User: The target is a DUF4363 family protein from Bacillota, possibly a single domain of it: MKKELIAGTLLILLLAASYYNVYWLDRFVGELEDEVILSRACMEAGQFTDAEASLRRAIDRWIAADGYTHIFIRHSEIDSATDAFYDLLSDVKARDTESAVGSTEKVMAHLQGLVGMERPTLGSIF
The starting binder is a nanobody, numbered sequentially along its chain: QVQLVESGGGLVQPGRSLRLSCAASGYLSSSSARAWYRQAPGKQRELVASILSSGTTNYADSVKGRFTISRDNGKNTVYLQMNSLKPEDTAVYYCNVILEDYWGQGTQVTVSS

The predicted pose of the binder on its target:
């Protein structure tokens, strides 16, 4: 009786924590993607100051979440995404729209990879 | 798929106001970033205003302080309030869903005496 209740409670807590993690990460990544894509749109329109501002907001949010993201995401993937963000920032600061488009695609791929990696893990637990 | 329909354009005198609407039909994520662009004859399309899922707004320098972008979550509609209109604002105005690159057909705004 008590062993079954303890196991059931732990399972429910694990399910709740897993659901919250997926929900938070999905929302967080969506907010970053918005800023990155706006930065690209600004670059393509020749609005370079606005492009840099938008990208810096995305980078600031990414960095600010560092402690929380390390709970869910491998260190190497975090480092790779951070590198991609700073490569994009370099292109934006240089006002190099052609390079920035390619760098944006790399950042978007890293962000989408984070979301895709979490989905199968949660579904396969049970 | 999503269809975008712009409305609210027209002919107005300088200094007057117009409010453009962009209604989306079909499924659109609540986190979709929306934008207004404009294109004057013989010129490249210009990004005028954007609104992100967070509510953060961005404006071109030429319209800051005169134009306001807003969103009605219940109607899946984005608005562009254009105050103190100038002849230089004459263009076809397009709305856009940035992440998915969906565009409307545009609405004409003409500012002249």
């Amino acid at each position: 009786m008590k062993k079954e209740l303890i196991a059931g409670t732990l399972l429910i807590l694990l399910l709740a924590a897993s659901y919250y993690n997926v929900y938070w990460l999905d929302r967080f990544v969506g907010e970053l993607e918005d800023e990155v894509i706006l930065s690209r749109a600004c670059m393509e329109a020749g609005q370079f100051t606005d492009a840099e501002a938008s990208l810096r907001r995305a980078i600031d949010r990414w960095i600010a979440a560092d402690g929380y993201t390390h709970i869910f995401i491998r260190h190497s993937e975090i480092d790779s995404a951070t590198d991609a963000f700073y490569d994009l920032l370099s292109d934006v600061k240089a006002r190099d729209t052609e390079s920035a488009v390619g760098s944006t695609e790399k950042v978007m791929a890293h962000l989408q990879g984070l979301v895709g990696m979490e989905r199968p893990t949660l579904g396969s637990i049970f | 798929q999503v269809q975008l329909v712009e409305s609210g354009g027209g002919l107005v005198q300088p200094g007057r106001s117009l409010r453009l609407s962009c209604a989306a039909s079909g499924y659109l994520s609540s986190s979709s970033a929306r934008a207004w662009y404009r294109q004057a004859p013989g010129k490249q399309r210009e990004l005028v205003a954007s609104i992100l899922s967070s509510g953060t707004t961005n404006y071109a320098d030429s319209v800051k302080g005169r134009f306001t972008i807003s969103r009605d979550n219940g109607k899946n509609t984005v608005y562009l309030q254009m105050n103190s209109l100038k002849p230089e604002d004459t263009a076809v105005y397009y709305c856009n869903v940035i992440l998915e690159d969906y565009w409307g057909q545009g609405t004409q705004v003409t500012v002249s005496s």
Which site is involved?

Reply: A mostly helical surface of the target, spanning Asp34 to Gln47 and including Thr104 and Met108. All structures and binding changes here are computed, not measured. Each trial is compared with the parent sequence, the best design so far.

User: Does isoleucine in place of the binder's Leu52, in CDR2, compromise recognition of the target?

Reply: Yes, predicted recognition is compromised. Isoleucine is equally hydrophobic but branches nearer the backbone. Neither design has a reliable placement on the target, so contacts cannot explain the loss.

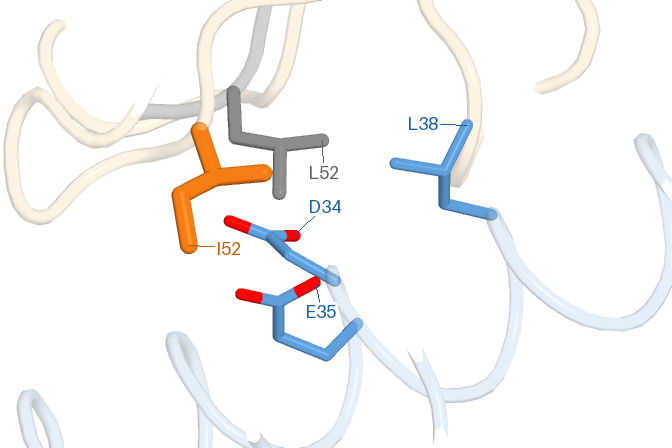
Isoleucine in place of Leu52 near target Asp34, Glu35 and Leu38, with the old side chain gray, the new one orange and target residues blue. These views use one predicted model apiece and draw its polar contacts as dashes; the discussion ignores those that don't recur across predictions.

User: Suppose tyrosine in place of Ala33, in CDR1, were present. Would the nanobody become a poorer binder?

Reply: Yes, a poorer one in the predictions. An aromatic ring needs far more room than a methyl group, but both poses are too uncertain to establish crowding.

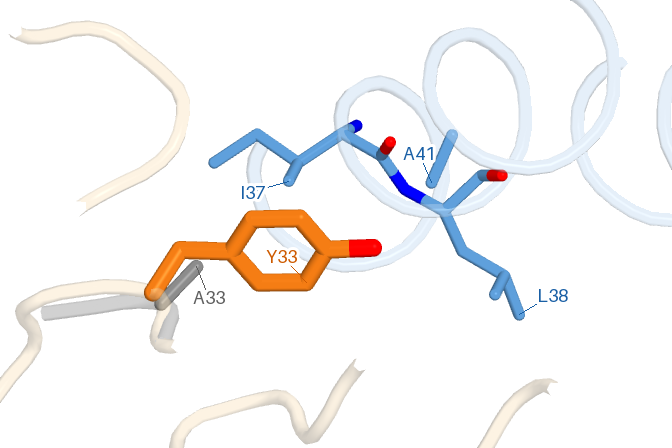
Tyrosine in place of Ala33 near target Ile37, Leu38 and Ala41, with the old binder overlaid on the new pose.

User: Is binding enhanced by histidine in place of Leu52?

Reply: No, predicted binding is diminished. A polar ring replaces a hydrophobic side chain, and the pose remains unresolved.

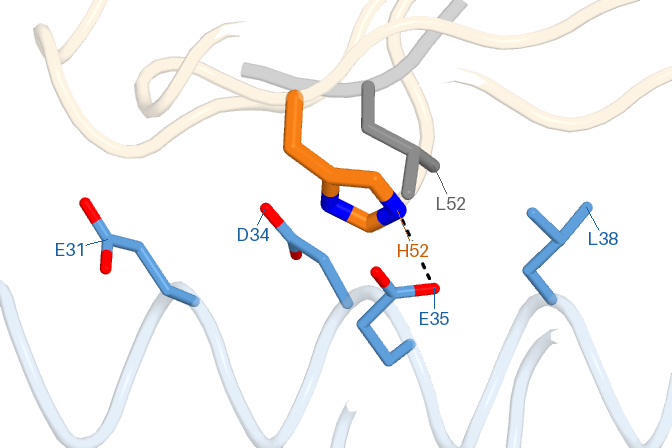
Histidine in place of Leu52 near target Glu31, Asp34, Glu35 and Leu38.

User: Could glycine in place of Ser53, in CDR2, give the binder a tighter hold?

Reply: No, a looser hold is expected. Glycine removes a hydroxyl and makes the loop more flexible, though without a dependable pose neither can be blamed.

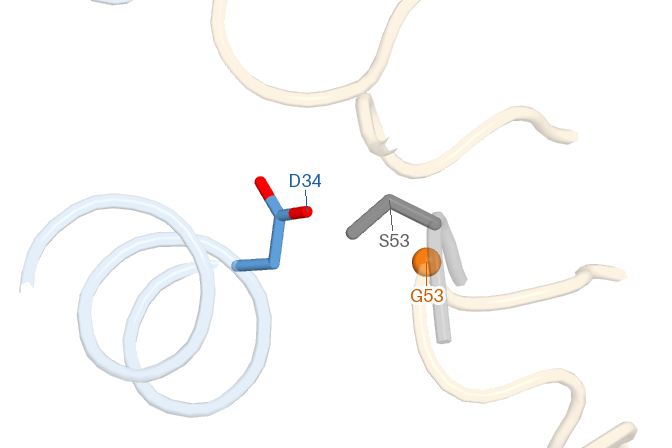
Glycine in place of Ser53 near target Asp34.

User: Does alanine in place of Leu52 compromise recognition?

Reply: Yes, computed recognition suffers, again without a trustworthy pose. Since isoleucine, histidine and alanine all fall short, leucine's particular size and shape may matter. The parent sequence is still the starting design.

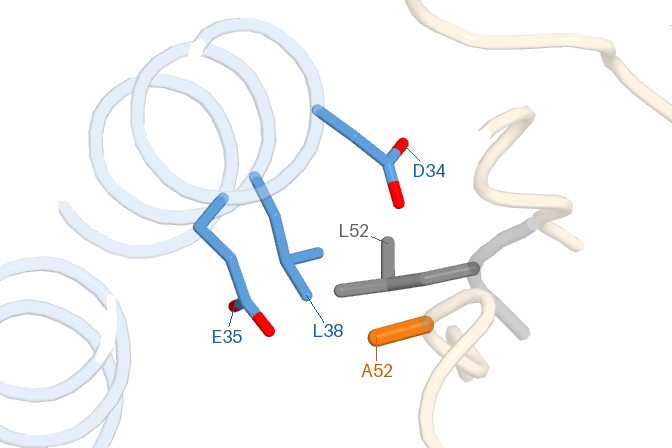
Alanine in place of Leu52 near target Asp34, Glu35 and Leu38.

User: Suppose asparagine in place of Asp101, in CDR3, were present. Would the binder be poorer?

Reply: No, it is predicted to be better, and it now has a defined pose. Asn101 itself makes no consistent contact with the target. Removing a negative charge at this spot may help, but that is an inference. Asn101 joins the parent sequence.

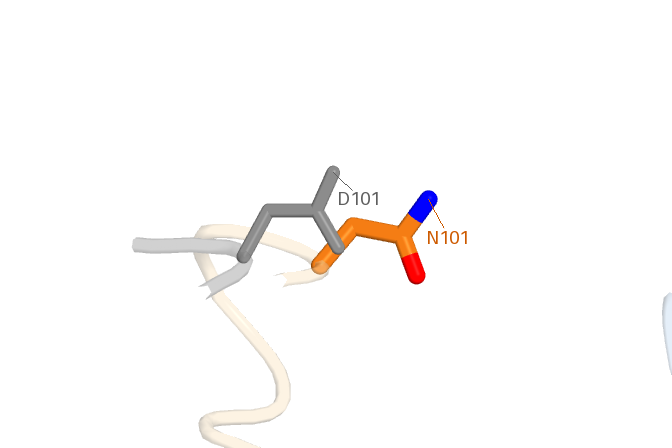
Asparagine in place of Asp101, with no target residue close enough to draw.

User: Is binding enhanced by aspartate in place of Asn58, in CDR2?

Reply: No, predicted binding is greatly diminished. Asn58 rests against the target's Leu38 and hydrogen-bonds to its Arg57, while the variant has no reliable pose. Aspartate might in principle pair with that arginine, but placing a charge against leucine probably costs more.

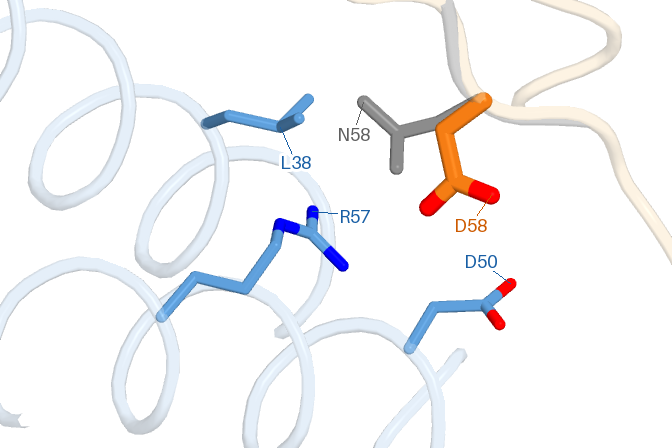
Aspartate in place of Asn58, overlaid on the earlier pose, near target Leu38, Asp50 and Arg57.

User: Could aspartate in place of Ser50, also in CDR2, tighten the hold?

Reply: No, the modelled hold is far looser. Ser50 also lies against the target's Leu38, and with aspartate the pose becomes uncertain. A larger, charged group probably fits badly beside this hydrophobic residue.

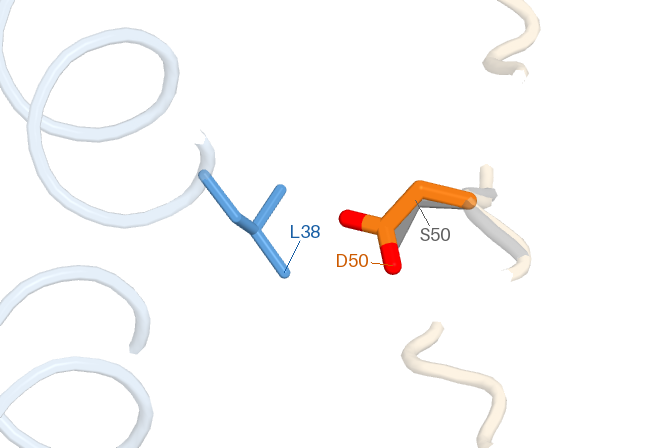
Aspartate in place of Ser50, overlaid on the earlier pose, near target Leu38.

User: Does arginine in place of Ala33 compromise recognition?

Reply: Yes, severely, according to the predictions. Ala33 just grazes the target's Asp34, and although arginine offers the opposite charge, no dependable pose remains. Together with the tyrosine result, this suggests there is little room here.

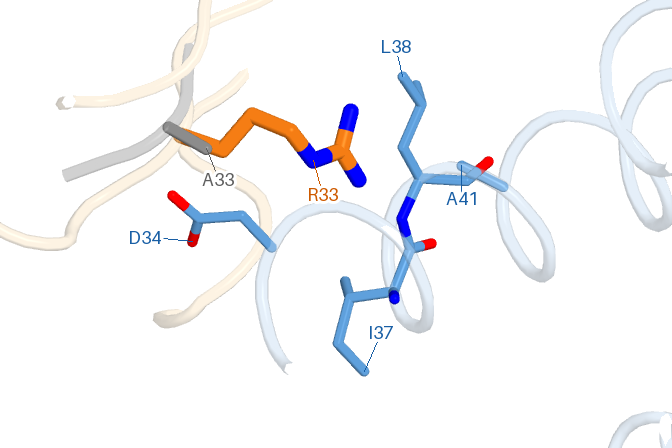
Arginine in place of Ala33, overlaid on the earlier pose, near target Asp34, Ile37, Leu38 and Ala41.

User: Suppose glutamate in place of Leu99, in CDR3, were present. Would the binder be poorer?

Reply: No, it is predicted to be about as good as before. Leu99 sits against the target's Ile37, whereas glutamate lies near the like charges of target Glu33 and Asp34. That looks unfavorable, and the contacts do not explain why it is tolerated. Leu99 stays.

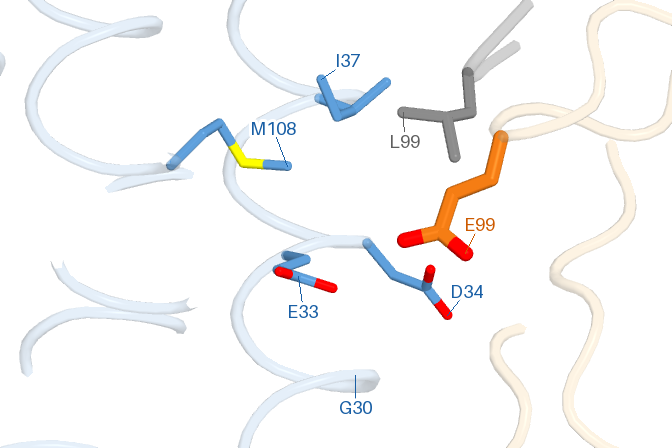
Glutamate in place of Leu99 near target Gly30, Glu33, Asp34, Ile37 and Met108.

User: Is binding enhanced by aspartate in place of Ser29, in CDR1?

Reply: Yes, predicted binding is greatly enhanced. Neither residue touches the target consistently, but the binder shifts position. Its Ala33 now meets target Ile37, and its framework Tyr37 hydrogen-bonds to the backbone of target Ala41 and leans on Glu44. In exchange, the binder's Leu52 leaves target Glu35 and Leu38, and Ser53 loses a backbone hydrogen bond to target Asp34. The effect seems indirect, perhaps through the shape of CDR1. Asp29 is carried forward.

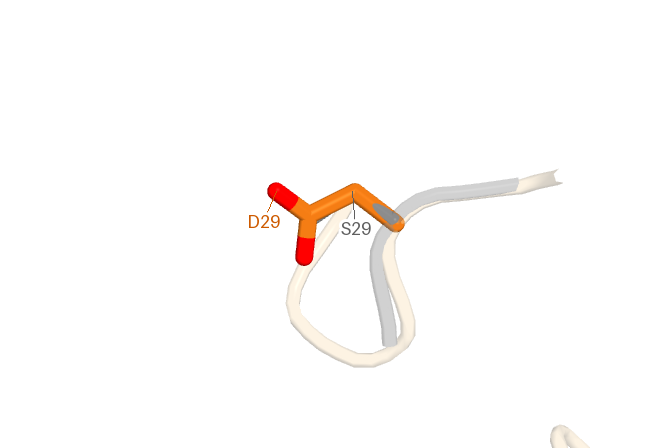
Aspartate in place of Ser29, with the old binder overlaid on the new pose and no target residue close enough to draw.

User: Could serine in place of Asn101 give a tighter hold?

Reply: No, the computed hold stays similar. In the current pose Asn101 brushes the target's Arg40 and Glu44, while serine hydrogen-bonds to Arg40. A polar bond at the edge of an interface competes with water, which may be why it adds so little. Asn101 stays.

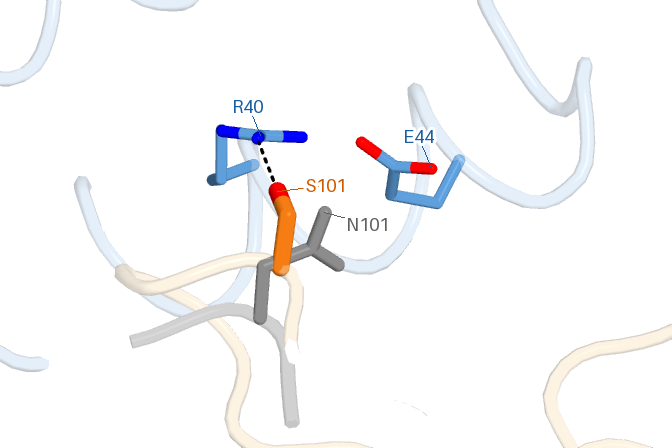
Serine in place of Asn101 near target Arg40 and Glu44.

User: Does tyrosine in place of Ser50 compromise recognition?

Reply: Yes, predicted recognition is badly compromised. Tyrosine presses against the target's Leu38, which serine now only skims, and the binder's Leu99 reaches target Met108. However, the framework loses contacts: Gln44 no longer hydrogen-bonds to the backbone of target Ala45, and Leu47 gives up its contact with target Cys42 and its backbone hydrogen bond to Gln47. The ring may wedge the surfaces apart. As with aspartate, something larger than serine fares badly.

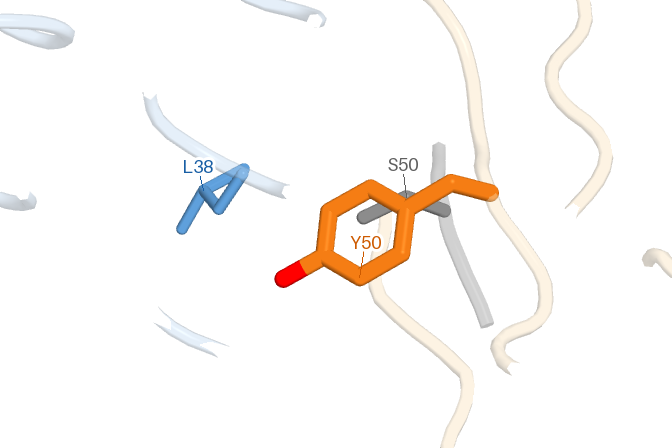
Tyrosine in place of Ser50 near target Leu38.

User: Suppose tyrosine in place of Ser54, in CDR2, were present. Would the binder be poorer?

Reply: No, about as good in the predictions. Ser54 hydrogen-bonds to the target's Asp34. Tyrosine lies across target Gly30, Glu31 and Asp34, with backbone hydrogen bonds involving Arg27 and Asp34, and the binder's Ser53 and Thr56 also bond to Asp34. Meanwhile, the binder's Ala33 loses target Ile37, and its Tyr37 loses the bond to Ala41 and the contact with Glu44. Gains and losses appear to cancel, and Ser54 stays.

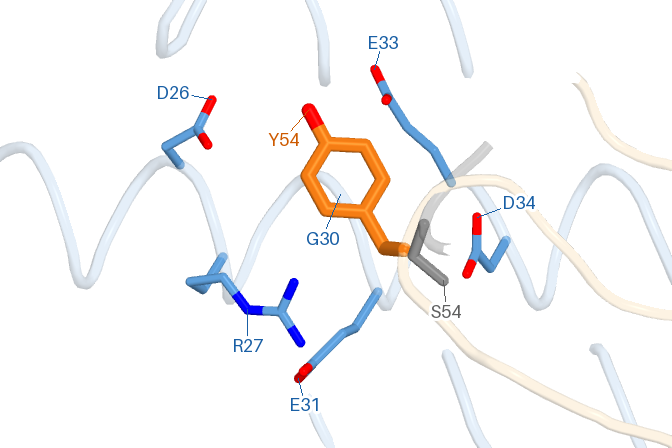
Tyrosine in place of Ser54 near target Asp26, Arg27, Gly30, Glu31, Glu33 and Asp34.

User: Is binding enhanced by threonine in place of Asn58?

Reply: Yes, predicted binding is enhanced. Both residues contact the target's Leu38, but threonine's methyl group plausibly suits it better than asparagine's amide or the charged aspartate tried earlier. The binder's Thr56 and the backbone of Ser54 also gain hydrogen bonds to target Asp34. Thr58 enters the parent sequence.

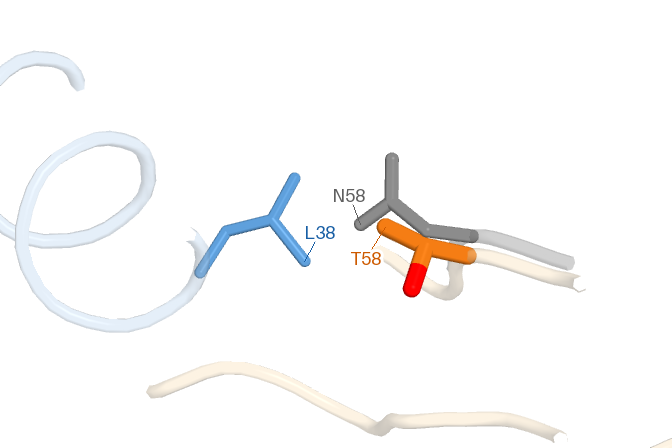
Threonine in place of Asn58 near target Leu38.

User: Could arginine in place of Leu99 tighten the hold?

Reply: No, a much looser hold is predicted. Leu99 nestles against the target's Ile37 and Met108. Arginine keeps Ile37, contacts target Glu33 and Asp34, and forms a salt bridge with Glu33, but the pose shifts. The binder's Ala33 moves from target Ile37 to Asp34, Ser50 meets Leu38, and Gln44 bonds to the backbone of target Glu44, while the binder's Tyr37 loses its bond to Ala41 and its contact with Glu44. Since glutamate was tolerated in an earlier parent sequence, this displacement is a likelier cause than simply losing leucine.

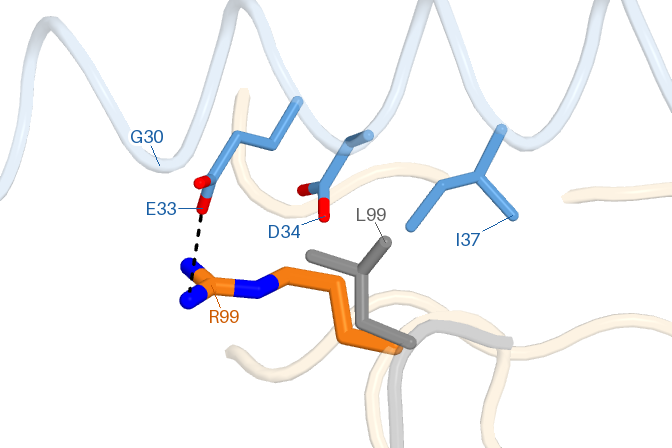
Arginine in place of Leu99 near target Gly30, Glu33, Asp34 and Ile37, with the old binder overlaid on the new pose.

User: Does lysine in place of the binder's Arg34, in CDR1, compromise recognition?

Reply: Yes, computed recognition falls sharply. The charge is preserved and neither residue has a lasting target contact, yet the binder moves. Its Leu52 returns to target Glu35 and Leu38, and Ser53 bonds to target Asp34, while Ala33 and Tyr37 lose the contacts that arrived with Asp29. Arginine may support the binder's own loop structure in a way lysine cannot.

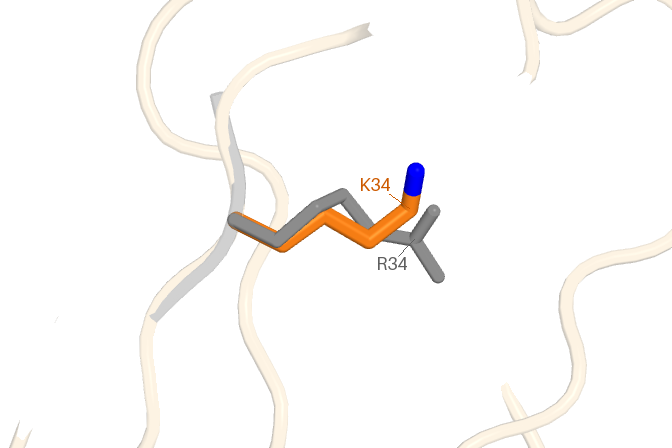
Lysine in place of Arg34, with the old binder overlaid on the new pose and no target residue close enough to draw.

User: Which design comes out best overall?

Reply: The one carrying Asp29, Thr58 and Asn101. It is predicted to bind far better than the start, with a confidently modelled interface.
Its sequence is: QVQLVESGGGLVQPGRSLRLSCAASGYLDSSSARAWYRQAPGKQRELVASILSSGTTTYADSVKGRFTISRDNGKNTVYLQMNSLKPEDTAVYYCNVILENYWGQGTQVTVSS

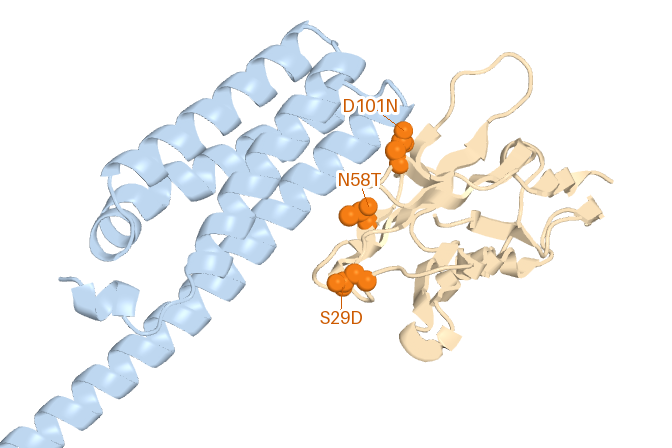
The final complex, with the target pale blue, the binder pale orange and side chains that differ from the start as orange spheres.

User: What does this target want from a binder?

Reply: The predictions favor nonpolar contact along the target's helix, with polar anchors at either end. The binder's Ala33, Leu52, Ile98 and Leu99 surround target Ile37, Leu99 also reaches Met108, and Thr58 covers Leu38. At one end, Ser53, Ser54 and Thr56 hydrogen-bond to target Asp34 through backbone or hydroxyl groups. At the other, the framework takes over: Tyr37 bonds to the backbone of target Ala41, Leu47 meets Ala41, Cys42 and Gln47, and target Glu44 forms a salt bridge with Arg45 and lies against Tyr37 and Trp103.

In the binder, the predictions favor small residues at 33 and 50, leucine at 52, serine over glycine at 53, threonine at 58 and a neutral polar residue at 101. Asp29 and Arg34 appear to matter indirectly, by setting the pose. They disfavor aspartate beside target Leu38, bulk at binder positions 33 and 50, and arginine at 99, where even a new salt bridge fails to offset the contacts lost elsewhere.